Editing a nanobody against a Rhizobium RelE/ParE family toxin

The target is a RelE/ParE family toxin from a type II toxin-antitoxin system of an unclassified Rhizobium.

Target sequence: MAELVFTNRAKRDLRRMWQTIARHNNTAADGLYQRMMAKLQRASAYPFIGPARPEIAERARVIVEGNYIAIYEPTNTGILVVGIVDGRRDPETW

Starting nanobody, numbered sequentially along the chain: DVQLQESGGGLVQAGGSLRLSCAASGSIDDFIIMGWWRQAPGKEREFVARIADGEYTRLADSVKGRFTISIDSAENTLALQMNRLKPEDTAVYYCFAFDSRTYWGQGTQVTVSS

The two are predicted to dock like this:
């Protein structure tokens, strides 16, 4: 069974992402959340699906949804999501 | 702008121990990932260890069982405890941190003699 694990930081990042959009549009925030979670669930089954970003960390990979970038690492049984960042805050990086 | 400063390097005999520290100019709790890389003379830079969210650790196979990575939030430092040192551990050790950009320290020399 594929495991999808979030650090406490990643859980807070996911909540913050939702809250930022929800200030203006709850439906859009829910949609973004659901699309991000669907992509992360797929990555838990296919851990190498996201492009590698070794400049972040040796095994770091990313999944993008909208302007948000989830950073994760493959594990033996799935993935560990270590954080979620707003790609607009550092556009030259993303 | 974040600055990282390593300390704790030096000369030690094989079998000995050293503890490296990395001080950050901003709050260390704001980083998604922190860790250590090292570079020996004439070699490519190599991963040593990283810690995510103060808890999720990963170490390179070559140092497992000998090195421990940790964060001290009260002192605002990242640490690398290095035990049972070998001559192969001789390198410049660099602290790194990531929040949405990657930051590197200047490096600290560790030399392990036979």
């Amino acid at each position: 069974m594929a495991e999808l694990v979030f650090t406490n930081r990643a859980k807070r990042d996911l909540r913050r992402m939702w809250q930022t959009i929800a200030r203006h549009n709850n439906t859009a925030a829910d949609g973004l959340y659901q699309r991000m979670m669907a992509k992360l669930q797929r990555a838990s089954a296919y851990p190498f699906i996201g492009p590698a970003r070794p400049e972040i960390a040796e095994r770091a990979r990313v999944i993008v949804e909208g302007n948000y970038i989830a950073i994760y690492e493959p594990t033996n049984t799935g993935i560990l999501v270590v954080g979620i960042v707003d790609g607009r805050r550092d556009p030259e990086t993303w | 702008d974040v600055q990282l400063q390593e300390s704790g390097g030096g000369l030690v005999q094989a079998g000995g121990s050293l503890r490296l520290s990395c001080a950050a100019s901003g709050s260390i709790d704001d980083f998604i990932i922190m860790g250590w890389w090292r570079q020996a003379p004439g070699k490519e830079r190599e991963f040593v260890a990283r810690i995510a969210d103060g808890e999720y650790t990963r170490l390179a196979d070559s140092v497992k069982g000998r090195f421990t990575i940790s964060i001290d939030s009260a002192e605002n430092t990242l640490a690398l405890q290095m035990n049972r040192l070998k001559p192969e551990d001789t390198a410049v050790y660099y602290c790194f941190a990531f929040d949405s950009r990657t930051y590197w320290g200047q490096g600290t020399q560790v030399t392990v003699s036979s």

All structures and binding outcomes here are computed predictions, and none has been checked by experiment.

Round 1 changes the binder's arginine 58 to tyrosine, in CDR2, and predicted affinity decreases sharply. Arg58 forms salt bridges with target Glu58 and Glu73 while resting against the like-charged target Arg59. With tyrosine, the nanobody has no reliably modelled position on the toxin. The edit removes a charge, but it may also matter that a rigid, bulky ring is hard to fit among these charged side chains.

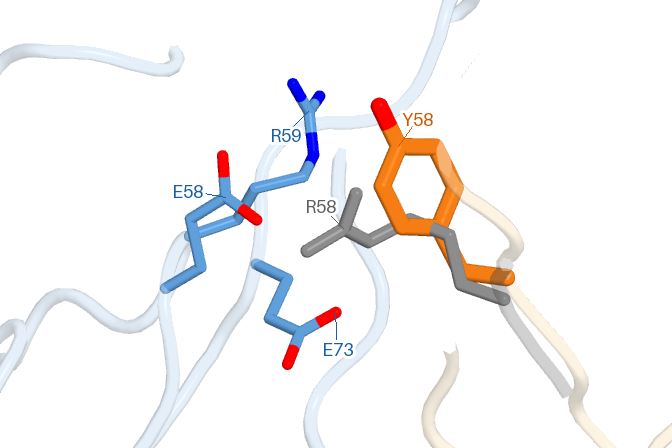
Arginine 58 to tyrosine near target Glu58, Arg59 and Glu73, with the old side chain gray, the new one orange and target residues blue. Here and below, any dashes link polar atoms that lie close in one sampled model; a bond that most other predictions lack is treated as absent in the text.

Round 2 returns to the starting design and changes tyrosine 56 to asparagine in CDR2 and phenylalanine 96 to tryptophan in CDR3. This variant is expected to be a much weaker binder. Tyr56 lies against target Thr7 and Leu80, whereas Phe96 only grazes target Ile56. No convincing complex emerges, so lost packing at 56 cannot be told apart from crowding at 96.

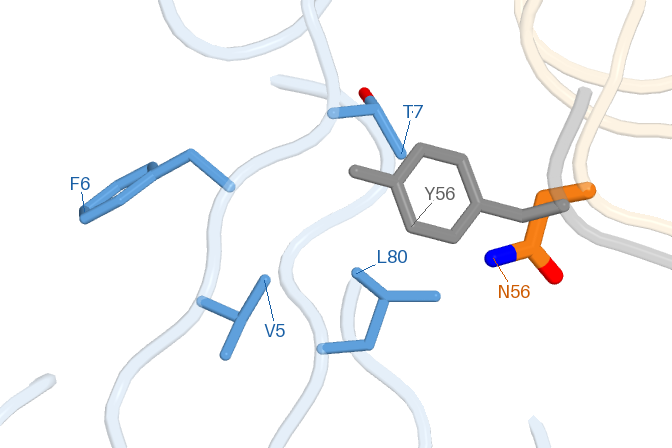
Tyrosine 56 to asparagine, with target Val5, Thr7 and Leu80.

In round 3, isoleucine 32 to glutamine in CDR1 greatly reduces predicted binding. Ile32 nestles against target Arg9 and the strand residues Val82 and Gly83. The variant finds no dependable placement, plausibly because burying a polar amide here costs hydrogen bonds to water that the toxin does not replace.

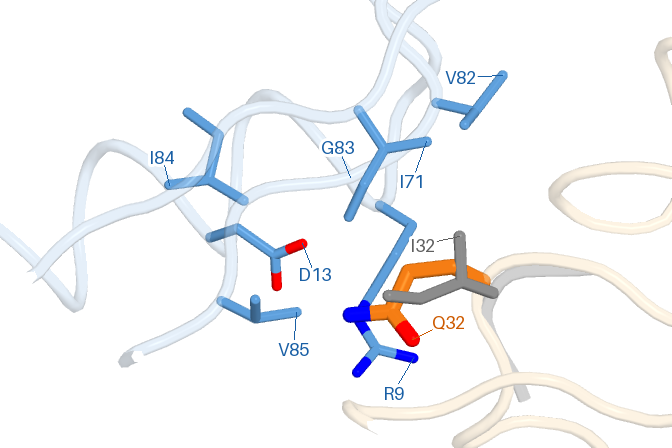
Isoleucine 32 to glutamine, with target Arg9, Val82 and Gly83.

Round 4 pairs aspartate 30 to asparagine in CDR1 with arginine 50 to phenylalanine in CDR2, and the result is predicted to bind worse. Originally, Asp30 makes a backbone hydrogen bond to target Arg9, and Arg50 a salt bridge to target Glu73. The variant sits differently, with Asn30 lacking a stable partner and Phe50 meeting target Ile69 and Gly87. Losing the charge pair may let the nanobody shift, though neither edit is tested alone.

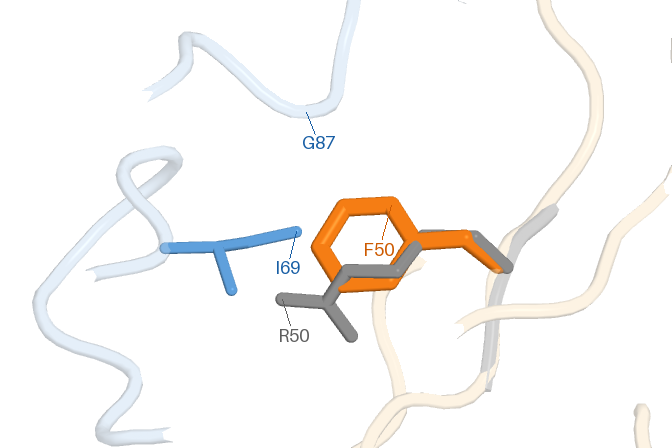
Arginine 50 to phenylalanine near target Ile69 and Gly87, with the old binder overlaid on the new pose.

Round 5 tries arginine 58 to asparagine with the CDR3 edit phenylalanine 98 to tyrosine. Predicted binding is essentially unchanged, so the starting design remains the current lead. Asn58 gives up both salt bridges, and Tyr98 keeps target Ile56 and Ile71 but loses Trp94. Elsewhere some packing disappears, while binder Asp99 gains a salt bridge to target Arg9. The Arg58 salt bridges therefore look dispensable, at least in this combination.

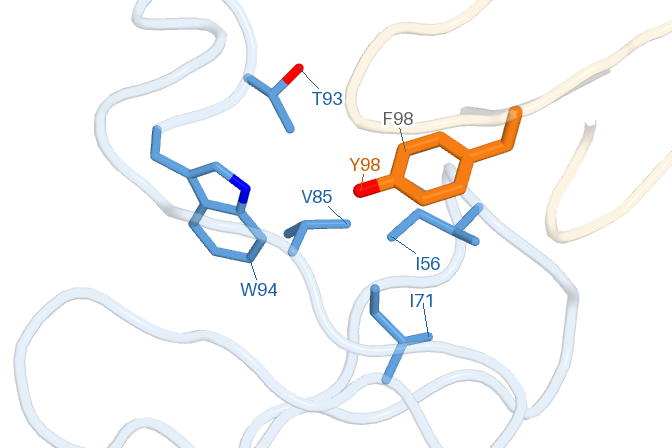
Phenylalanine 98 to tyrosine, with target Ile56, Ile71 and Trp94.

Round 6 changes phenylalanine 31 to glutamate in CDR1, and predicted affinity decreases steeply. Phe31 only brushes target Arg9, yet the variant cannot be placed with confidence. The contacts do not explain this, though the ring might help shape its own loop.

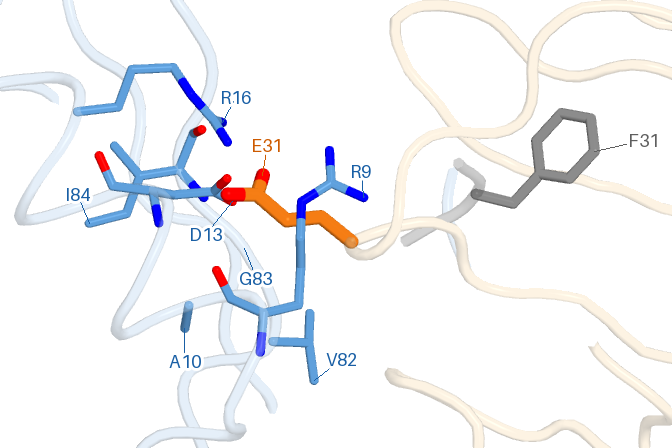
Phenylalanine 31 to glutamate, overlaid on the earlier pose near target Arg9, Asp13 and Arg16.

Round 7 combines arginine 50 to threonine with arginine 58 to tyrosine, giving a design predicted to bind far worse. Both CDR2 arginines pair with target Glu73, and the variant, with neither, has no clear binding mode. Since Tyr58 alone already causes a large predicted loss, this says little about Thr50.

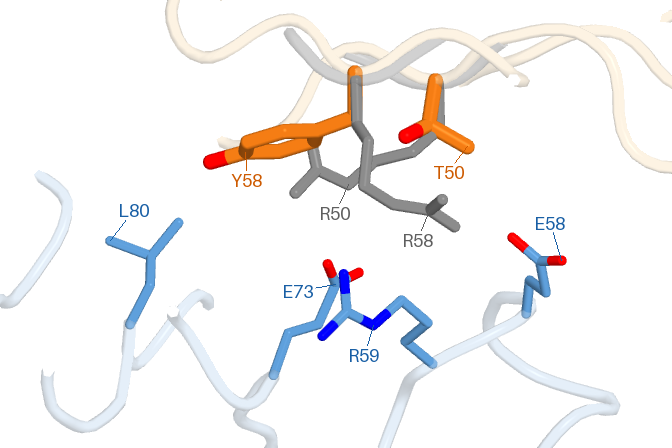
Arginine 50 to threonine and arginine 58 to tyrosine, overlaid on the earlier pose near target Glu58, Arg59 and Glu73.

In round 8, aspartate 30 to glutamine in CDR1 and threonine 102 to leucine in CDR3 leave predicted binding about the same. Gln30 preserves the backbone hydrogen bond to target Arg9, a kind of contact that needs no particular side chain. Thr102 hydrogen bonds to the backbone of target Glu55, whereas Leu102 leans against that residue, and binder Ser100 gains contact with target Val85. The exchanges seem to balance, and neither edit is kept.

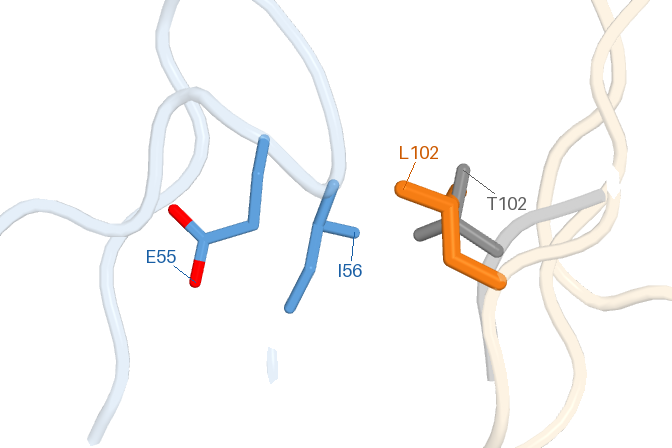
Threonine 102 to leucine, with target Glu55 and Ile56.

Round 9 makes two CDR1 edits, isoleucine 32 to threonine and isoleucine 33 to valine. Predicted binding is strongly reduced. Both isoleucines touch target Val82, with Ile32 also reaching target Arg9 and Gly83, and Ile33 target Ala57. The variant yields no trustworthy complex. Shorter side chains probably cover this patch less well, and threonine, like glutamine earlier, brings polarity to position 32.

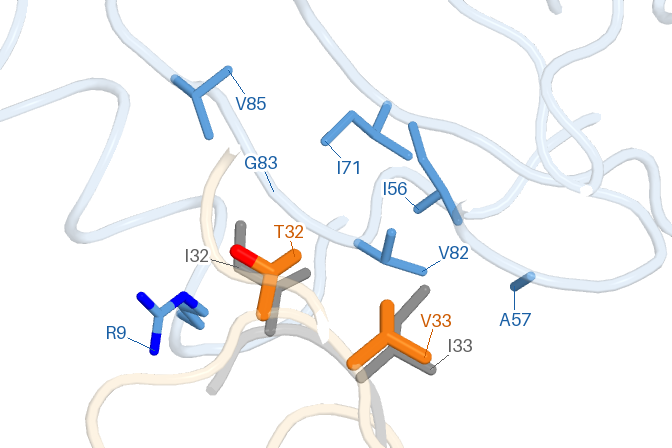
Isoleucine 32 to threonine and isoleucine 33 to valine, with target Arg9, Ala57, Val82 and Gly83.

Round 10 changes aspartate 53 to asparagine and tyrosine 56 to valine in CDR2, and the nanobody is expected to be a far weaker binder. Asp53 sits along target Thr7, Asn8 and Arg9, hydrogen bonds to the backbone of the latter two, and forms a salt bridge with target Arg12. A carboxylate suits such exposed backbone amides at the start of a helix. Asparagine lacks the charge, and valine lacks the ring that covers target Thr7 and Leu80. Either loss could explain why no settled pose is found.

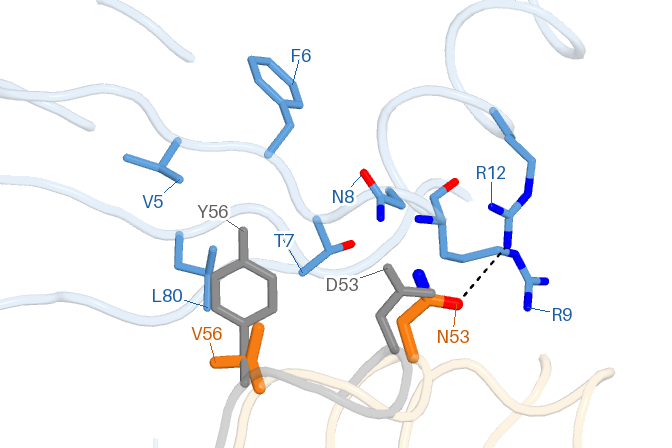
Aspartate 53 to asparagine and tyrosine 56 to valine, with target Thr7, Asn8, Arg9, Arg12 and Leu80.

Round 11 changes serine 100 to glutamate and threonine 102 to serine in CDR3, and predicted affinity increases. Ser100 only skims target Asp90, Thr93 and Trp94, but the longer Glu100 lies against target Val85 and Arg89 and forms a salt bridge with that arginine. Ser102 loses the hydrogen bond to target Glu55. Binder Phe96 now engages target Ile56 and binder Asp99 pairs with target Arg9, while binder Trp37 and Asp53 lose some packing. The new charge pairs are a plausible source of the gain, although the edits are not separated. Both are carried into the current lead.

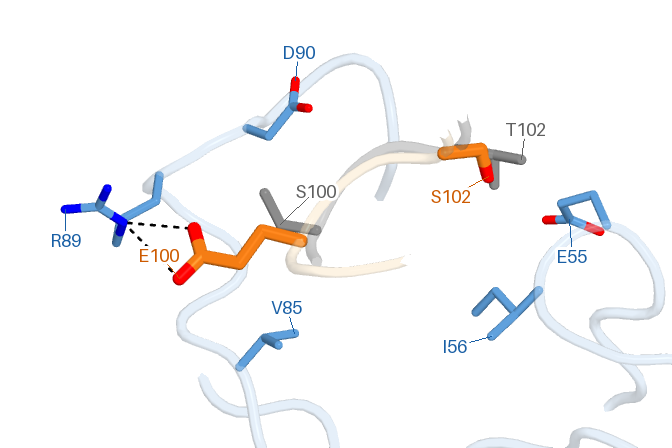
Serine 100 to glutamate and threonine 102 to serine, with target Glu55, Val85 and Arg89.

Round 12 applies tyrosine 56 to asparagine and phenylalanine 96 to valine, and this design is predicted to bind worse than the current lead. Asn56 keeps target Leu80 but loses Thr7, and Val96 no longer holds target Ile56. Binder Ser102 gains a hydrogen bond to the backbone of target Glu55, apparently too little to make up for two aromatic rings.

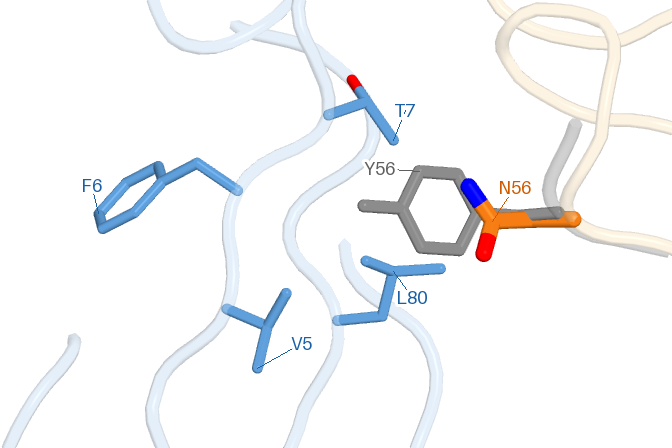
Tyrosine 56 to asparagine, beside target Val5, Phe6, Thr7 and Leu80.

With arginine 101 to glycine in CDR3, the round 13 variant is expected to be a stronger binder. Arg101 forms a salt bridge with target Asp90, which Gly101 scarcely reaches, so the contacts do not account for the gain. Exposed salt bridges often contribute little, and glycine may let the loop adopt an easier backbone shape. The edit joins the current lead.

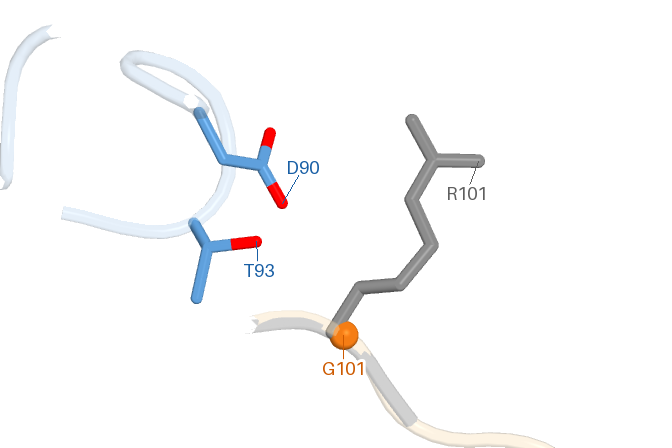
Arginine 101 to glycine, with target Asp90 and Thr93.

Round 14 changes phenylalanine 96 to glycine and phenylalanine 98 to threonine. Predicted affinity decreases greatly. Both CDR3 rings press on target Ile56, and Phe98 also meets target Ile71 and Trp94. Without them the complex is poorly defined, probably because the small replacements leave this hydrophobic patch uncovered.

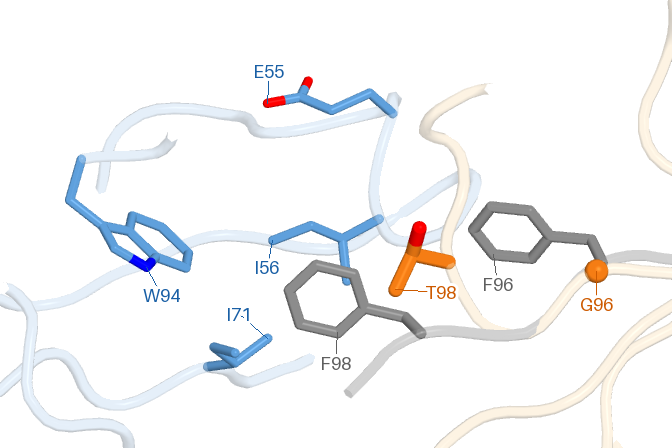
Phenylalanine 96 to glycine and phenylalanine 98 to threonine, overlaid on the earlier pose near target Ile56, Ile71 and Trp94.

In round 15, arginine 50 to leucine and glutamate 100 to tyrosine severely reduce predicted binding. In the current lead, Arg50 pairs with target Glu73 and Glu100 rests on target Val85. The variant has no credible placement. Every design lacking Arg50 has fared worse, which suggests its salt bridge matters, but each also carries a second edit.

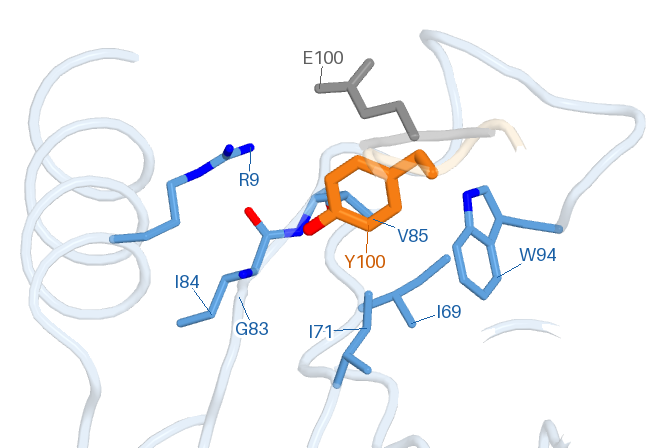
Glutamate 100 to tyrosine, overlaid on the earlier pose near target Ile69, Val85 and Trp94.

Round 16 changes arginine 58 to serine and phenylalanine 96 to histidine, and the result is predicted to bind better. Ser58 gives up the salt bridge to target Glu73 but also removes a positive charge from beside target Arg59. His96 makes only glancing contact with target Glu55 and Ile56, where Phe96 lay against Ile56. Binder Ile33, Trp37 and Phe47 gain packing with target Ile56, Glu55 and Ala57 respectively, while binder Asp53 loses some hydrogen bonding. A small neutral residue at 58 may let this target loop settle against the framework, though His96 could contribute too. Both edits are kept.

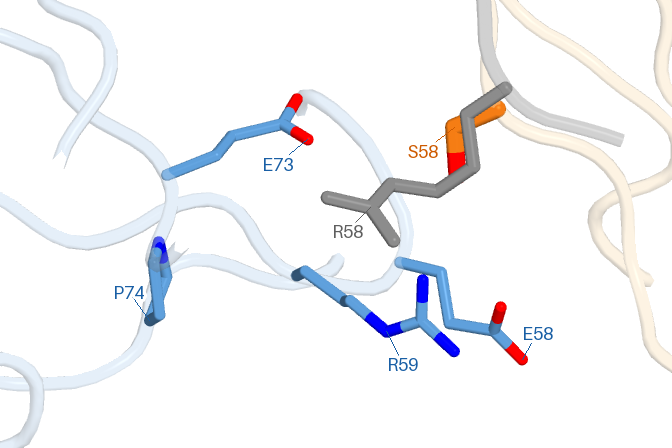
Arginine 58 to serine, with target Glu58, Arg59 and Glu73.

The best design overall comes from round 16. It carries Ser58, His96, Glu100, Gly101 and Ser102, and is predicted to bind far better than the starting nanobody.

Final sequence: DVQLQESGGGLVQAGGSLRLSCAASGSIDDFIIMGWWRQAPGKEREFVARIADGEYTSLADSVKGRFTISIDSAENTLALQMNRLKPEDTAVYYCHAFDEGSYWGQGTQVTVSS

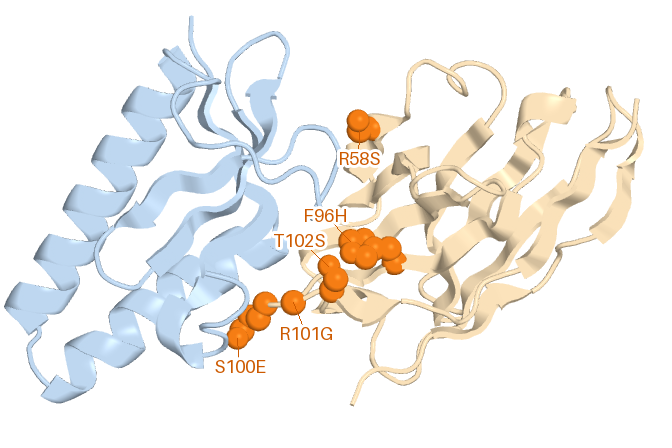
The whole final complex, with the target pale blue, the binder pale orange and side chains that differ from the start as orange spheres.

For this toxin, the predictions favor a hydrophobic center: binder Ile32 and Ile33 over target Val82, an aromatic ring at 98 against target Ile56 and Ile71, and binder Tyr56 on target Thr7 and Leu80. The framework's Trp37 and Phe47 support the target loop from Glu55 to Glu58. Around that center they favor matched charges, with binder Arg50 at target Glu73, binder Asp53 at the target helix beginning with Asn8, binder Asp99 at target Arg9, and binder Glu100 near target Arg89. Several of these preferences rest on paired edits or modelled contacts alone.

Small neutral side chains are favored at binder positions 58 and 101, even at the cost of salt bridges, while 30 and 102 appear tolerant and 96 accepts histidine. The predictions argue against tyrosine at 58, glutamate at 31, polar residues at 32, and stripping both rings from 96 and 98.